Interviewer: The target is a DUF4174 domain-containing protein from Ahrensiaceae.

Target sequence: MKGMKHVVSAFLAALLMATVPSGPAVAADPLADLQWKNRILLMFAKSRSDASLDKQVDVLREVRPELRERDLIVLRTAGNEETRAAIGYTSLNNGAARQLRQRFKPESSRLTIILVGKDGQEKQRWNRVVEPEEIFKIIDAMPMRQQEAGESETDS

Starting minibinder: MDKKIKKIIKEMKEELEEIMEEINDKIWHLKDSGSEKAKKKIKIYSEMDSKVAAIYPILEKLEQ

Predicted structure:
């Protein structure tokens, strides 16, 4: 069902926005295509040269298989200019950085890292570099993650 | 779909992701420079990124 949501979500979002009451919901949700497919680690930094941001990406790249197993995509945002996938795949639209900052309201003075579940809801945030094991412990406690582990052990 | 084919498609997607990560890393760090040389490289890498990103949904569709 994964790929169907990718295409249908883009079309449905455009169609549904035509019928939705007036409000900021007409601004595209930059994470909509990822809902029910991926968990997201959002990383907000002051600048592209933030050493803590680079360290966090480096640490996570050492454990790519564990990220993939949990469907975890890592997105990095510097200021209001740009959001790019640091690990994994996504096709983010222009303007995502501003929209994500408005939604999640990260601190402006420090690296902010936010874990977003497959349901699109924030699950945890940190204002420091986080060890991957701490992130995995939170994800592995989620009911949807435990269901996924059971399903992947069955050959279906 | 054949389990072997699904596994190969999954491996292809993982390799595409790593290529896109590399391209994105180059763009990300080049944007700290304001030089015309960096801007030209950013344009080249951005075109590569777009082409690689167009392949990914095709692979996802094949998995269905």
């Amino acid at each position: 069902m994964k790929g169907m949501k990718h295409v249908v979500s883009a079309f449905l979002a455009a169609l549904l926005m035509a019928t939705v009451p007036s409000g900021p919901a007409v601004a595209a949700d930059p994470l909509a295509d990822l809902q029910w497919k991926n968990r997201i680690l959002l990383m907000f930094a002051k600048s592209r040269s933030d050493a803590s941001l680079d360290k966090q990406v480096d640490v996570l790249r050492e454990v790519r298989p564990e990220l993939r197993e949990r469907d975890l995509i890592v997105l990095r945002t510097a200021g209001n200019e740009e959001t790019r996938a640091a690990i994994g795949y996504t096709s983010l639209n222009n303007g995502a950085a501003r929209q994500l900052r408005q939604r999640f309201k990260p601190e402006s003075s420090r690296l902010t890292i936010i874990l977003v579940g497959k349901d699109g809801q924030e699950k945890q945030r940190w204002n420091r570099v986080v060890e991957p094991e701490e992130i995995f412990k939170i994800i592995d406690a989620m009911p949807m993650r435990q269901q996924e582990a059971g399903e992947s052990e069955t050959d279906s | 779909m054949d389990k072997k084919i699904k596994k190969i498609i999954k491996e292809m997607k993982e390799e595409l992701e790593e290529i896109m990560e590399e391209i994105n890393d180059k763009i990300w760090h080049l944007k700290d420079s304001g030089s015309e040389k960096a801007k030209k490289k950013i344009k080249i890498y951005s075109e590569m990124d777009s082409k690689v990103a167009a392949i990914y949904p095709i692979l996802e569709k094949l998995e269905q």

Designer: Every structure and outcome here is a computed prediction, and none has been measured.

Interviewer: The first design changes the binder's aspartate 25 to valine and histidine 29 to arginine, both in helix 1. Asp25 forms salt bridges with target Arg61 and Arg76, while His29 grazes target Asp54. Does this weaken or strengthen the grip?

Designer: It weakens the predicted grip greatly, so the starting design remains the current lead. Arg29 pairs with target Asp54, but Val25 hardly reaches the two arginines. Leaving their charges without that acidic partner probably outweighs the gain.

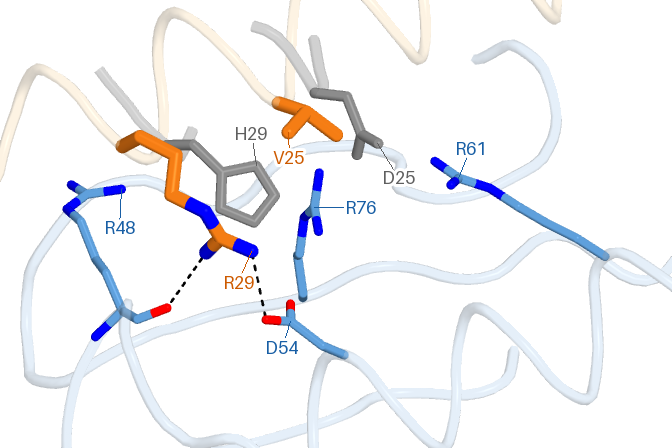
Aspartate 25 to valine and histidine 29 to arginine, old side chains gray and new ones orange, with target Arg48, Asp54, Arg61 and Arg76 in blue. Here and below, any dashes link polar atoms that lie close in one sampled model; the text counts only contacts that most of the models share.

Interviewer: Take lysine 3 to tyrosine, glutamate 21 to histidine and tryptophan 28 to glutamate. Lys3 has no steady partner. Glu21 bridges to target Arg64 and hydrogen-bonds to the target's Gly88 backbone. Trp28 nestles among target Arg48, Leu53, Arg76, Thr77, Ala78 and Arg84. Would I regret ordering this?

Designer: Probably; predicted binding gets far worse. No reliable bound arrangement emerges. Losing the large ring and the acid plausibly removes important anchors, though their effects can't be separated.

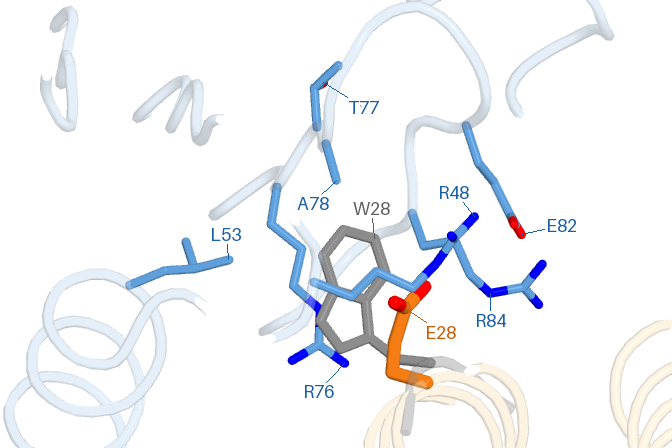
Tryptophan 28 to glutamate, laid onto the earlier pose, among target Arg48, Leu53, Arg76 and Arg84.

Interviewer: How would you classify methionine 20 to leucine, histidine 29 to arginine and proline 57 to lysine? Met20 rests on target Tyr89, which Pro57 in helix 2 only brushes, and His29 grazes target Asp54.

Designer: Predicted binding increases, and this becomes the current lead. Binder Leu20, Lys57 and Ala53 all meet target Tyr89. Arg29 pairs with target Asp54 and hydrogen-bonds to the target's Arg48 backbone. Either patch could explain the gain, which also suggests that Val25 caused the earlier loss.

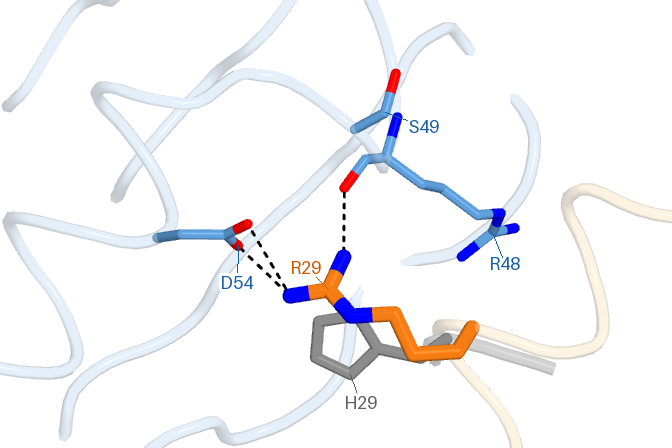
Histidine 29 to arginine, with target Arg48, Ser49 and Asp54.

Interviewer: Now glutamate 14 to glutamine, asparagine 24 to glutamine, lysine 31 to arginine and aspartate 49 to glutamate. Glu14 touches target Arg68, Asn24 and Asp49 meet target Arg84, and Lys31 lies against target Arg48 and Glu82. Weaker or stronger?

Designer: Neither; the modelled grip is essentially unchanged, and the current lead stays. Arg31 and Glu49 keep the existing salt bridges, and Gln24 hydrogen-bonds to target Arg84, while some contacts fade elsewhere. Similar chemistry seems to do similar work.

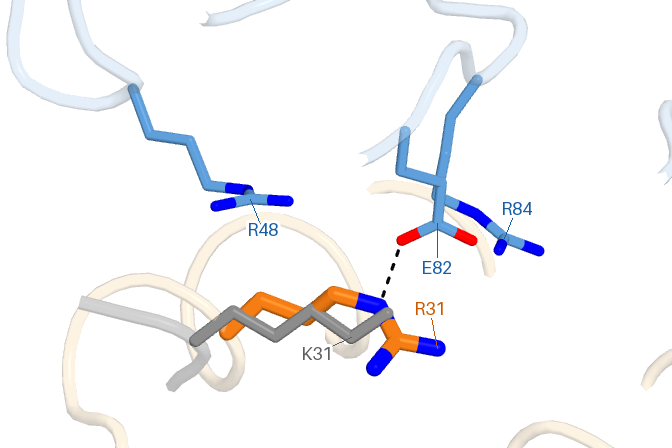
Lysine 31 to arginine, with target Arg48, Glu82 and Arg84.

Interviewer: Would I regret asparagine 24 to threonine with aspartate 25 to glutamate? Asn24 leans on target Arg84, and Asp25 bridges target Arg61 and Arg76.

Designer: Probably; computed binding gets worse. Both replacements keep those partners, so the contacts don't explain the drop.

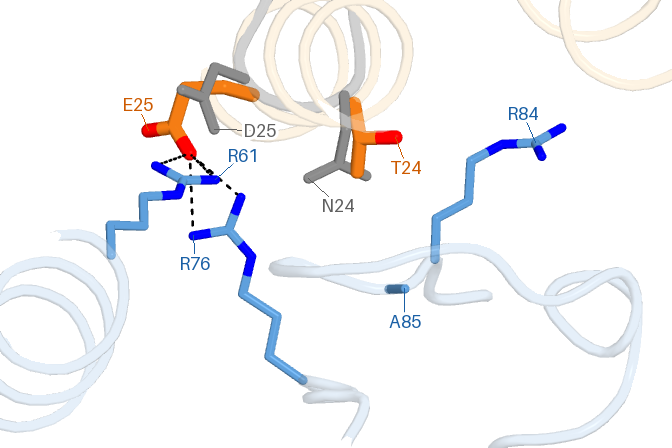
Asparagine 24 to threonine and aspartate 25 to glutamate, the old binder laid onto the new pose, with target Arg61, Arg76 and Arg84.

Interviewer: Classify glutamate 17 to leucine with leucine 20 to glutamine. Glu17 pairs with target Arg68 and touches target Gly88, while Leu20 sits against target Tyr89.

Designer: Predicted binding decreases. Gln20 still meets the tyrosine, but Leu17 cannot form a salt bridge, and binder Glu14 and Glu18 also lose bonds to target Arg68. That end of the interface appears to loosen.

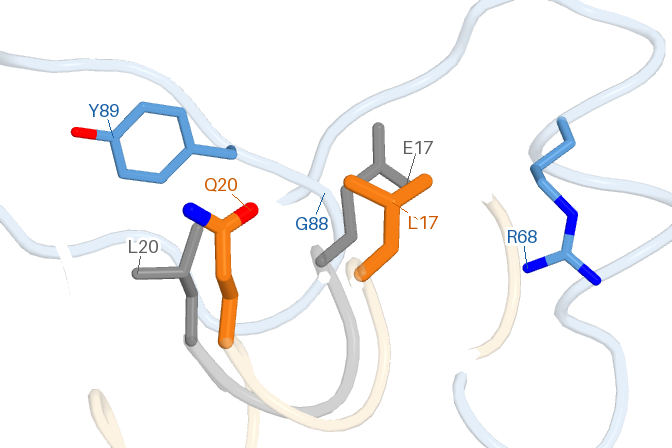
Glutamate 17 to leucine and leucine 20 to glutamine, with target Arg68, Gly88 and Tyr89.

Interviewer: Consider glutamate 14 to alanine, glutamate 21 to leucine and arginine 29 to leucine. Glu14 contacts target Arg68, Glu21 links target Arg61, Arg64 and Gly88, and Arg29 pairs with target Asp54. Does the grip tighten or slacken?

Designer: It is predicted to slacken greatly. Ala14 scarcely reaches the target, and Leu29 has no steady contact. Leu21 still fits against the surface but loses the salt bridges and backbone hydrogen bond. Hydrophobic contact apparently cannot replace these polar links.

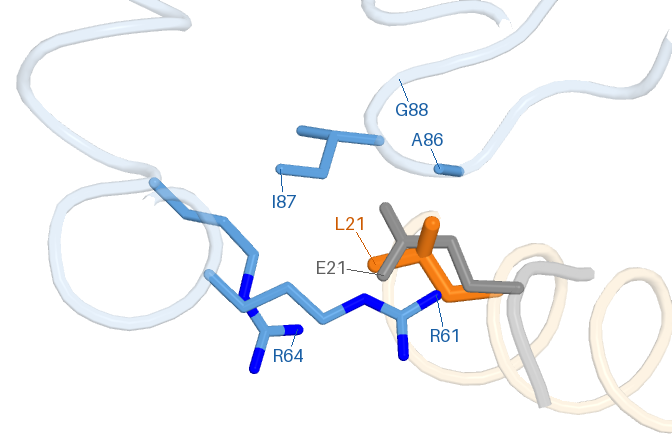
Glutamate 21 to leucine, with target Arg61, Arg64, Ala86, Ile87 and Gly88.

Interviewer: Would I regret glutamate 18 to tryptophan, tryptophan 28 to glutamine and alanine 53 to phenylalanine? Glu18 meets target Arg64 and Arg68, Trp28 fills the pocket by target Leu53, and Ala53 touches target Tyr89.

Designer: Probably; expected binding is far worse, with no dependable placement of the binder. That has now happened twice with a polar residue replacing Trp28, although the added bulk at 18 and 53 could also interfere.

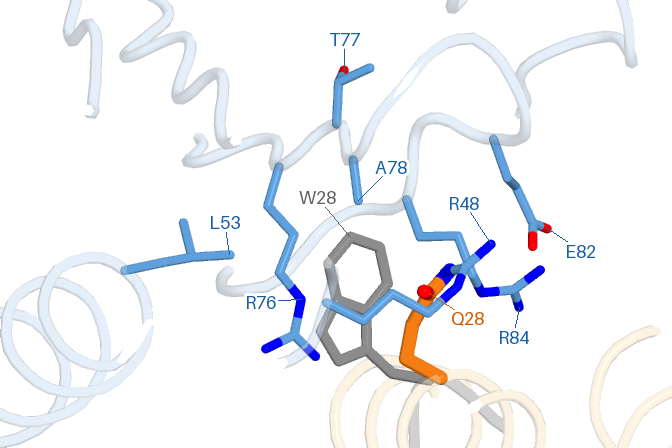
Tryptophan 28 to glutamine, laid onto the earlier pose, among target Arg48, Leu53, Arg76 and Arg84.

Interviewer: How do you class glutamate 17 to aspartate, glutamate 18 to glutamine and glutamate 21 to alanine? The first two pair with target Arg68, and the third with target Arg61 and Arg64.

Designer: As a large decrease in predicted binding. Asp17 keeps its salt bridge, but Gln18 and Ala21 only skim the target. Removing two acids that face an arginine cluster is the likely cost.

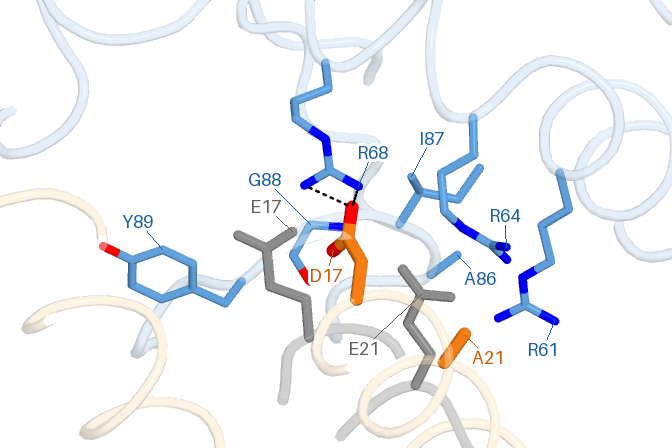
Glutamate 21 to alanine and glutamate 17 to aspartate, with target Arg61, Arg64, Arg68 and Gly88.

Interviewer: What about glutamate 17 to aspartate with glutamate 21 to aspartate? Besides their salt bridges, both originals contact target Gly88, and Glu21 lies over target Ala86 and Ile87. Weaker or stronger?

Designer: Weaker, in the prediction. Both aspartates keep their salt bridges but lose that stretch of the target. This suggests that reach matters as well as charge.

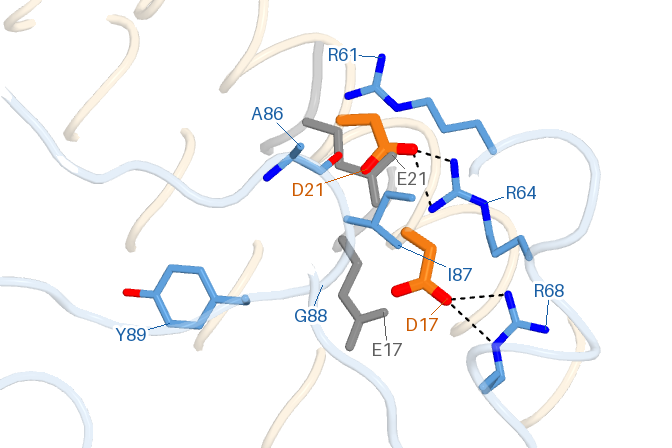
Glutamates 17 and 21 to aspartate, with target Arg61, Arg64, Arg68, Ala86, Ile87 and Gly88.

Interviewer: Would I regret glutamate 18 to leucine, serine 46 to glutamate, aspartate 49 to glutamate and serine 50 to asparagine? Glu18 contacts target Arg64 and Arg68. In helix 2, Asp49 pairs with target Arg84, and neither serine has a steady partner.

Designer: No, predicted binding improves, and all four changes enter the current lead. Leu18 gives up a salt bridge but stays against target Arg64, whose hydrocarbon stem may suit it. Glu49 keeps its pairing, while Glu46 and Asn50 make no lasting contact. No single change can take the credit.

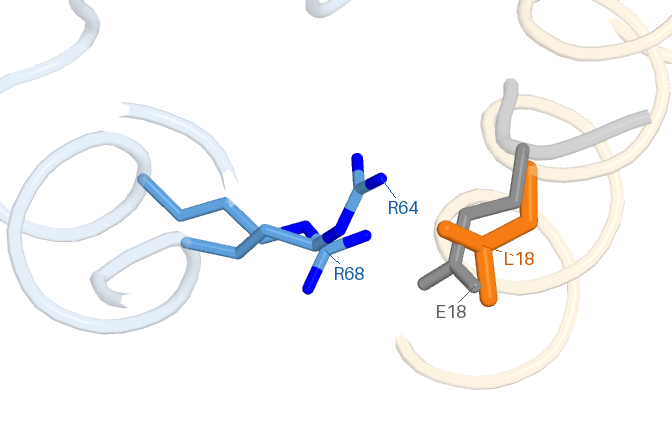
Glutamate 18 to leucine, with target Arg64 and Arg68.

Interviewer: Classify leucine 20 to arginine with glutamate 49 to proline. Leu20 rests on target Tyr89, and Glu49 bridges to target Arg84.

Designer: Computed binding decreases sharply. Arg20 keeps the tyrosine contact and hydrogen-bonds to the target's Thr90 backbone. Pro49 loses the salt bridge, though binder Glu46 picks it up. Proline may disturb helix 2, and extra positive charge may suit this arginine-rich face poorly.

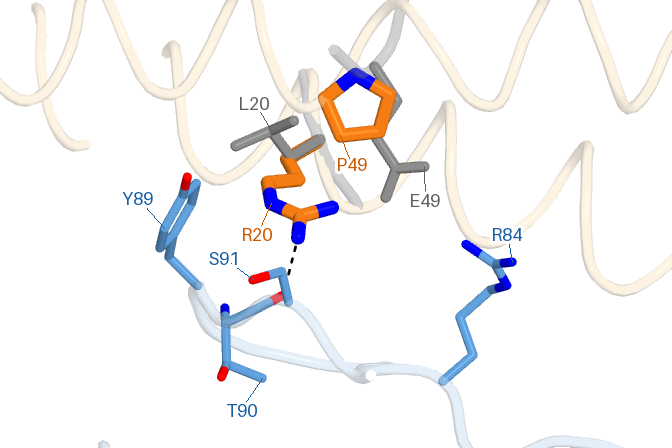
Leucine 20 to arginine and glutamate 49 to proline, with target Arg84, Tyr89 and Thr90.

Interviewer: Take leucine 20 to tryptophan, glutamate 21 to arginine, aspartate 32 to leucine and glutamate 49 to asparagine. In order, the originals meet the target's Tyr89, its Arg61 and Arg64 pair, its Arg48 and its Arg84. What happens to the grip?

Designer: The predicted grip weakens greatly, and the binder's position is too uncertain to read contacts. Removing three acids and adding an arginine probably spoils the charge match.

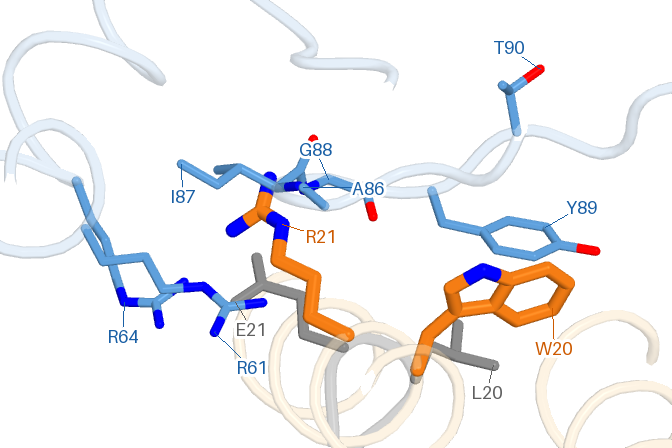
Glutamate 21 to arginine and leucine 20 to tryptophan, laid onto the earlier pose, with target Arg61, Arg64 and Tyr89.

Interviewer: Would I regret glutamate 14 to glutamine and aspartate 32 to glutamine? The originals touch target Arg68 and Arg48, respectively.

Designer: Not really; expected binding is about the same, so the current lead stays. Both glutamines keep those partners, and Gln32 adds a hydrogen bond to the target's Arg48 backbone. Neither position seems to need its charge.

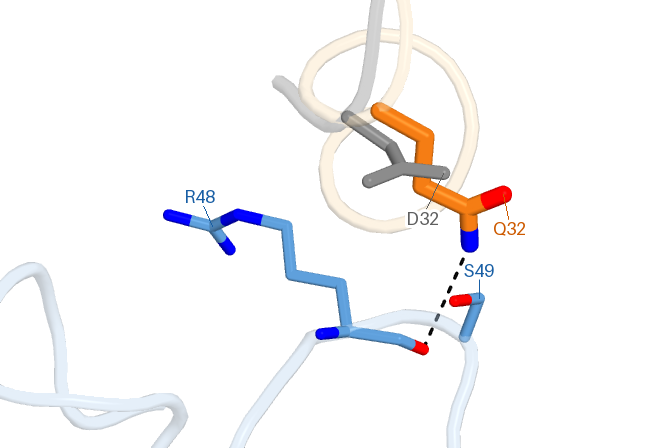
Aspartate 32 to glutamine, with target Arg48 and Ser49.

Interviewer: Classify lysine 3 to alanine, leucine 18 to isoleucine, tryptophan 28 to phenylalanine and aspartate 32 to histidine. Lys3 now hydrogen-bonds to the target's Asp155 backbone, Leu18 meets target Arg64, Trp28 fills its pocket, and Asp32 touches target Arg48.

Designer: Predicted binding decreases. His32 keeps its contact, Ala3 has none, and Ile18 only grazes the target. Phe28 stays in the pocket but misses target Thr77 and Arg84, so poorer packing is a plausible cause.

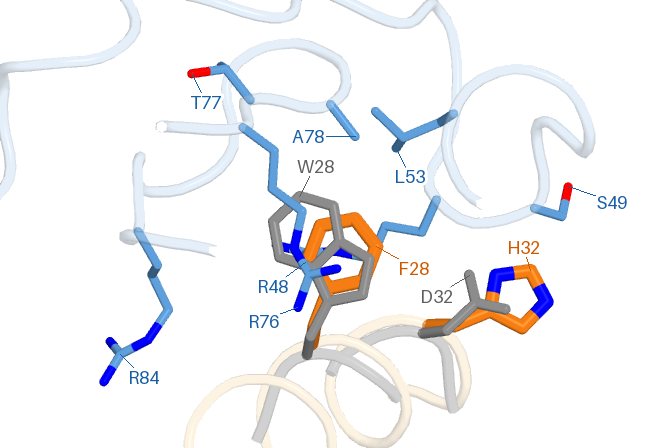
Tryptophan 28 to phenylalanine and aspartate 32 to histidine, with target Arg48, Leu53, Arg76, Thr77 and Arg84.

Interviewer: Do lysine 3 to proline and lysine 13 to arginine weaken or strengthen the grip? Lys3 has that bond to target Asp155, and Lys13 has no steady partner.

Designer: They strengthen the predicted grip, making this the current lead. Neither new residue holds on to the target. Binder Glu60 gains a salt bridge with target Lys37, but contacts at the changed positions don't explain the improvement.

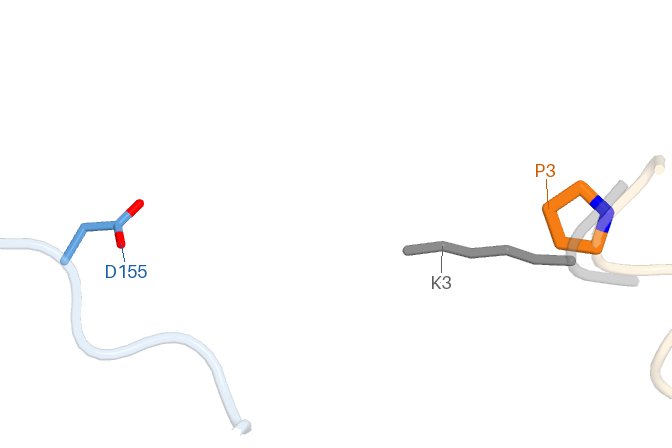
Lysine 3 to proline, with target Asp155.

Interviewer: Would I regret glutamate 14 to tyrosine, glutamate 21 to arginine and glutamate 49 to phenylalanine? Glu14 pairs with target Arg68, Glu21 with target Arg61 and Arg64, and Glu49 with target Arg84.

Designer: Probably; modelled binding gets worse. Tyr14 hydrogen-bonds to target Arg64 and Phe49 lies against target Tyr89, but all three positions lose their salt bridges. Arg21 sits near target Arg61 and Arg64, which likely repel it.

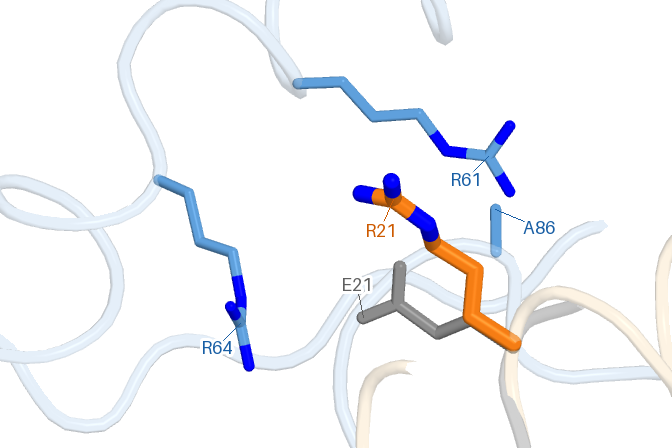
Glutamate 21 to arginine, the old binder laid onto the new pose, with target Arg61, Arg64 and Ala86.

Interviewer: Which design comes out best overall?

Designer: The current lead, which has a confidently modelled interface and is predicted to bind far better than the start. It carries forward Pro3, Arg13, Leu18, Leu20, Arg29, Glu46, Glu49, Asn50 and Lys57.

Final sequence: MDPKIKKIIKEMREELELILEEINDKIWRLKDSGSEKAKKKIKIYEEMENKVAAIYKILEKLEQ

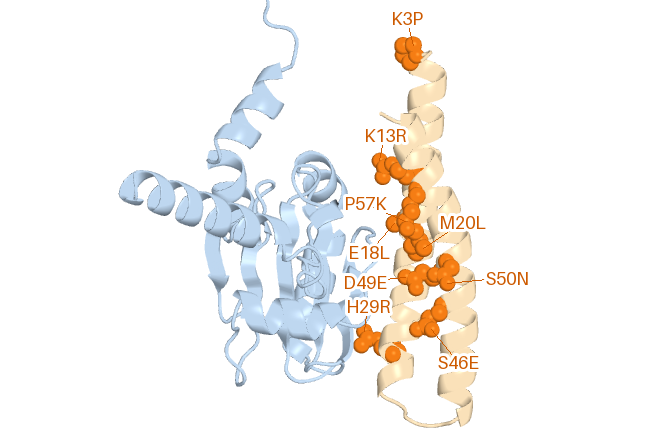
The whole final complex, target pale blue and binder pale orange, with side chains that differ from the start as orange spheres.

Interviewer: What does this target want from a binder?

Designer: The predictions favor acids facing its arginines. On helix 1, Glu21 has the charge for target Arg61 and Arg64 and the length to reach target Gly88. Asp25 bridges target Arg61 and Arg76, and Glu17 pairs with target Arg68. On helix 2, either acid at 49 can pair with target Arg84.

They also favor tryptophan at 28 to fill the pocket, leucine at 18 against target Arg64, and Leu20, Ala53 and Tyr56 around target Tyr89. Positive charge fits where it finds an acid, as Arg29 does with target Asp54. Binder positions 14 and 32 tolerate glutamine.

They disfavor neutral, shorter or positive side chains at 21, valine at 25, smaller residues at 28 and proline within helix 2 at 49. Because the changes come in groups, each single-position preference remains an inference.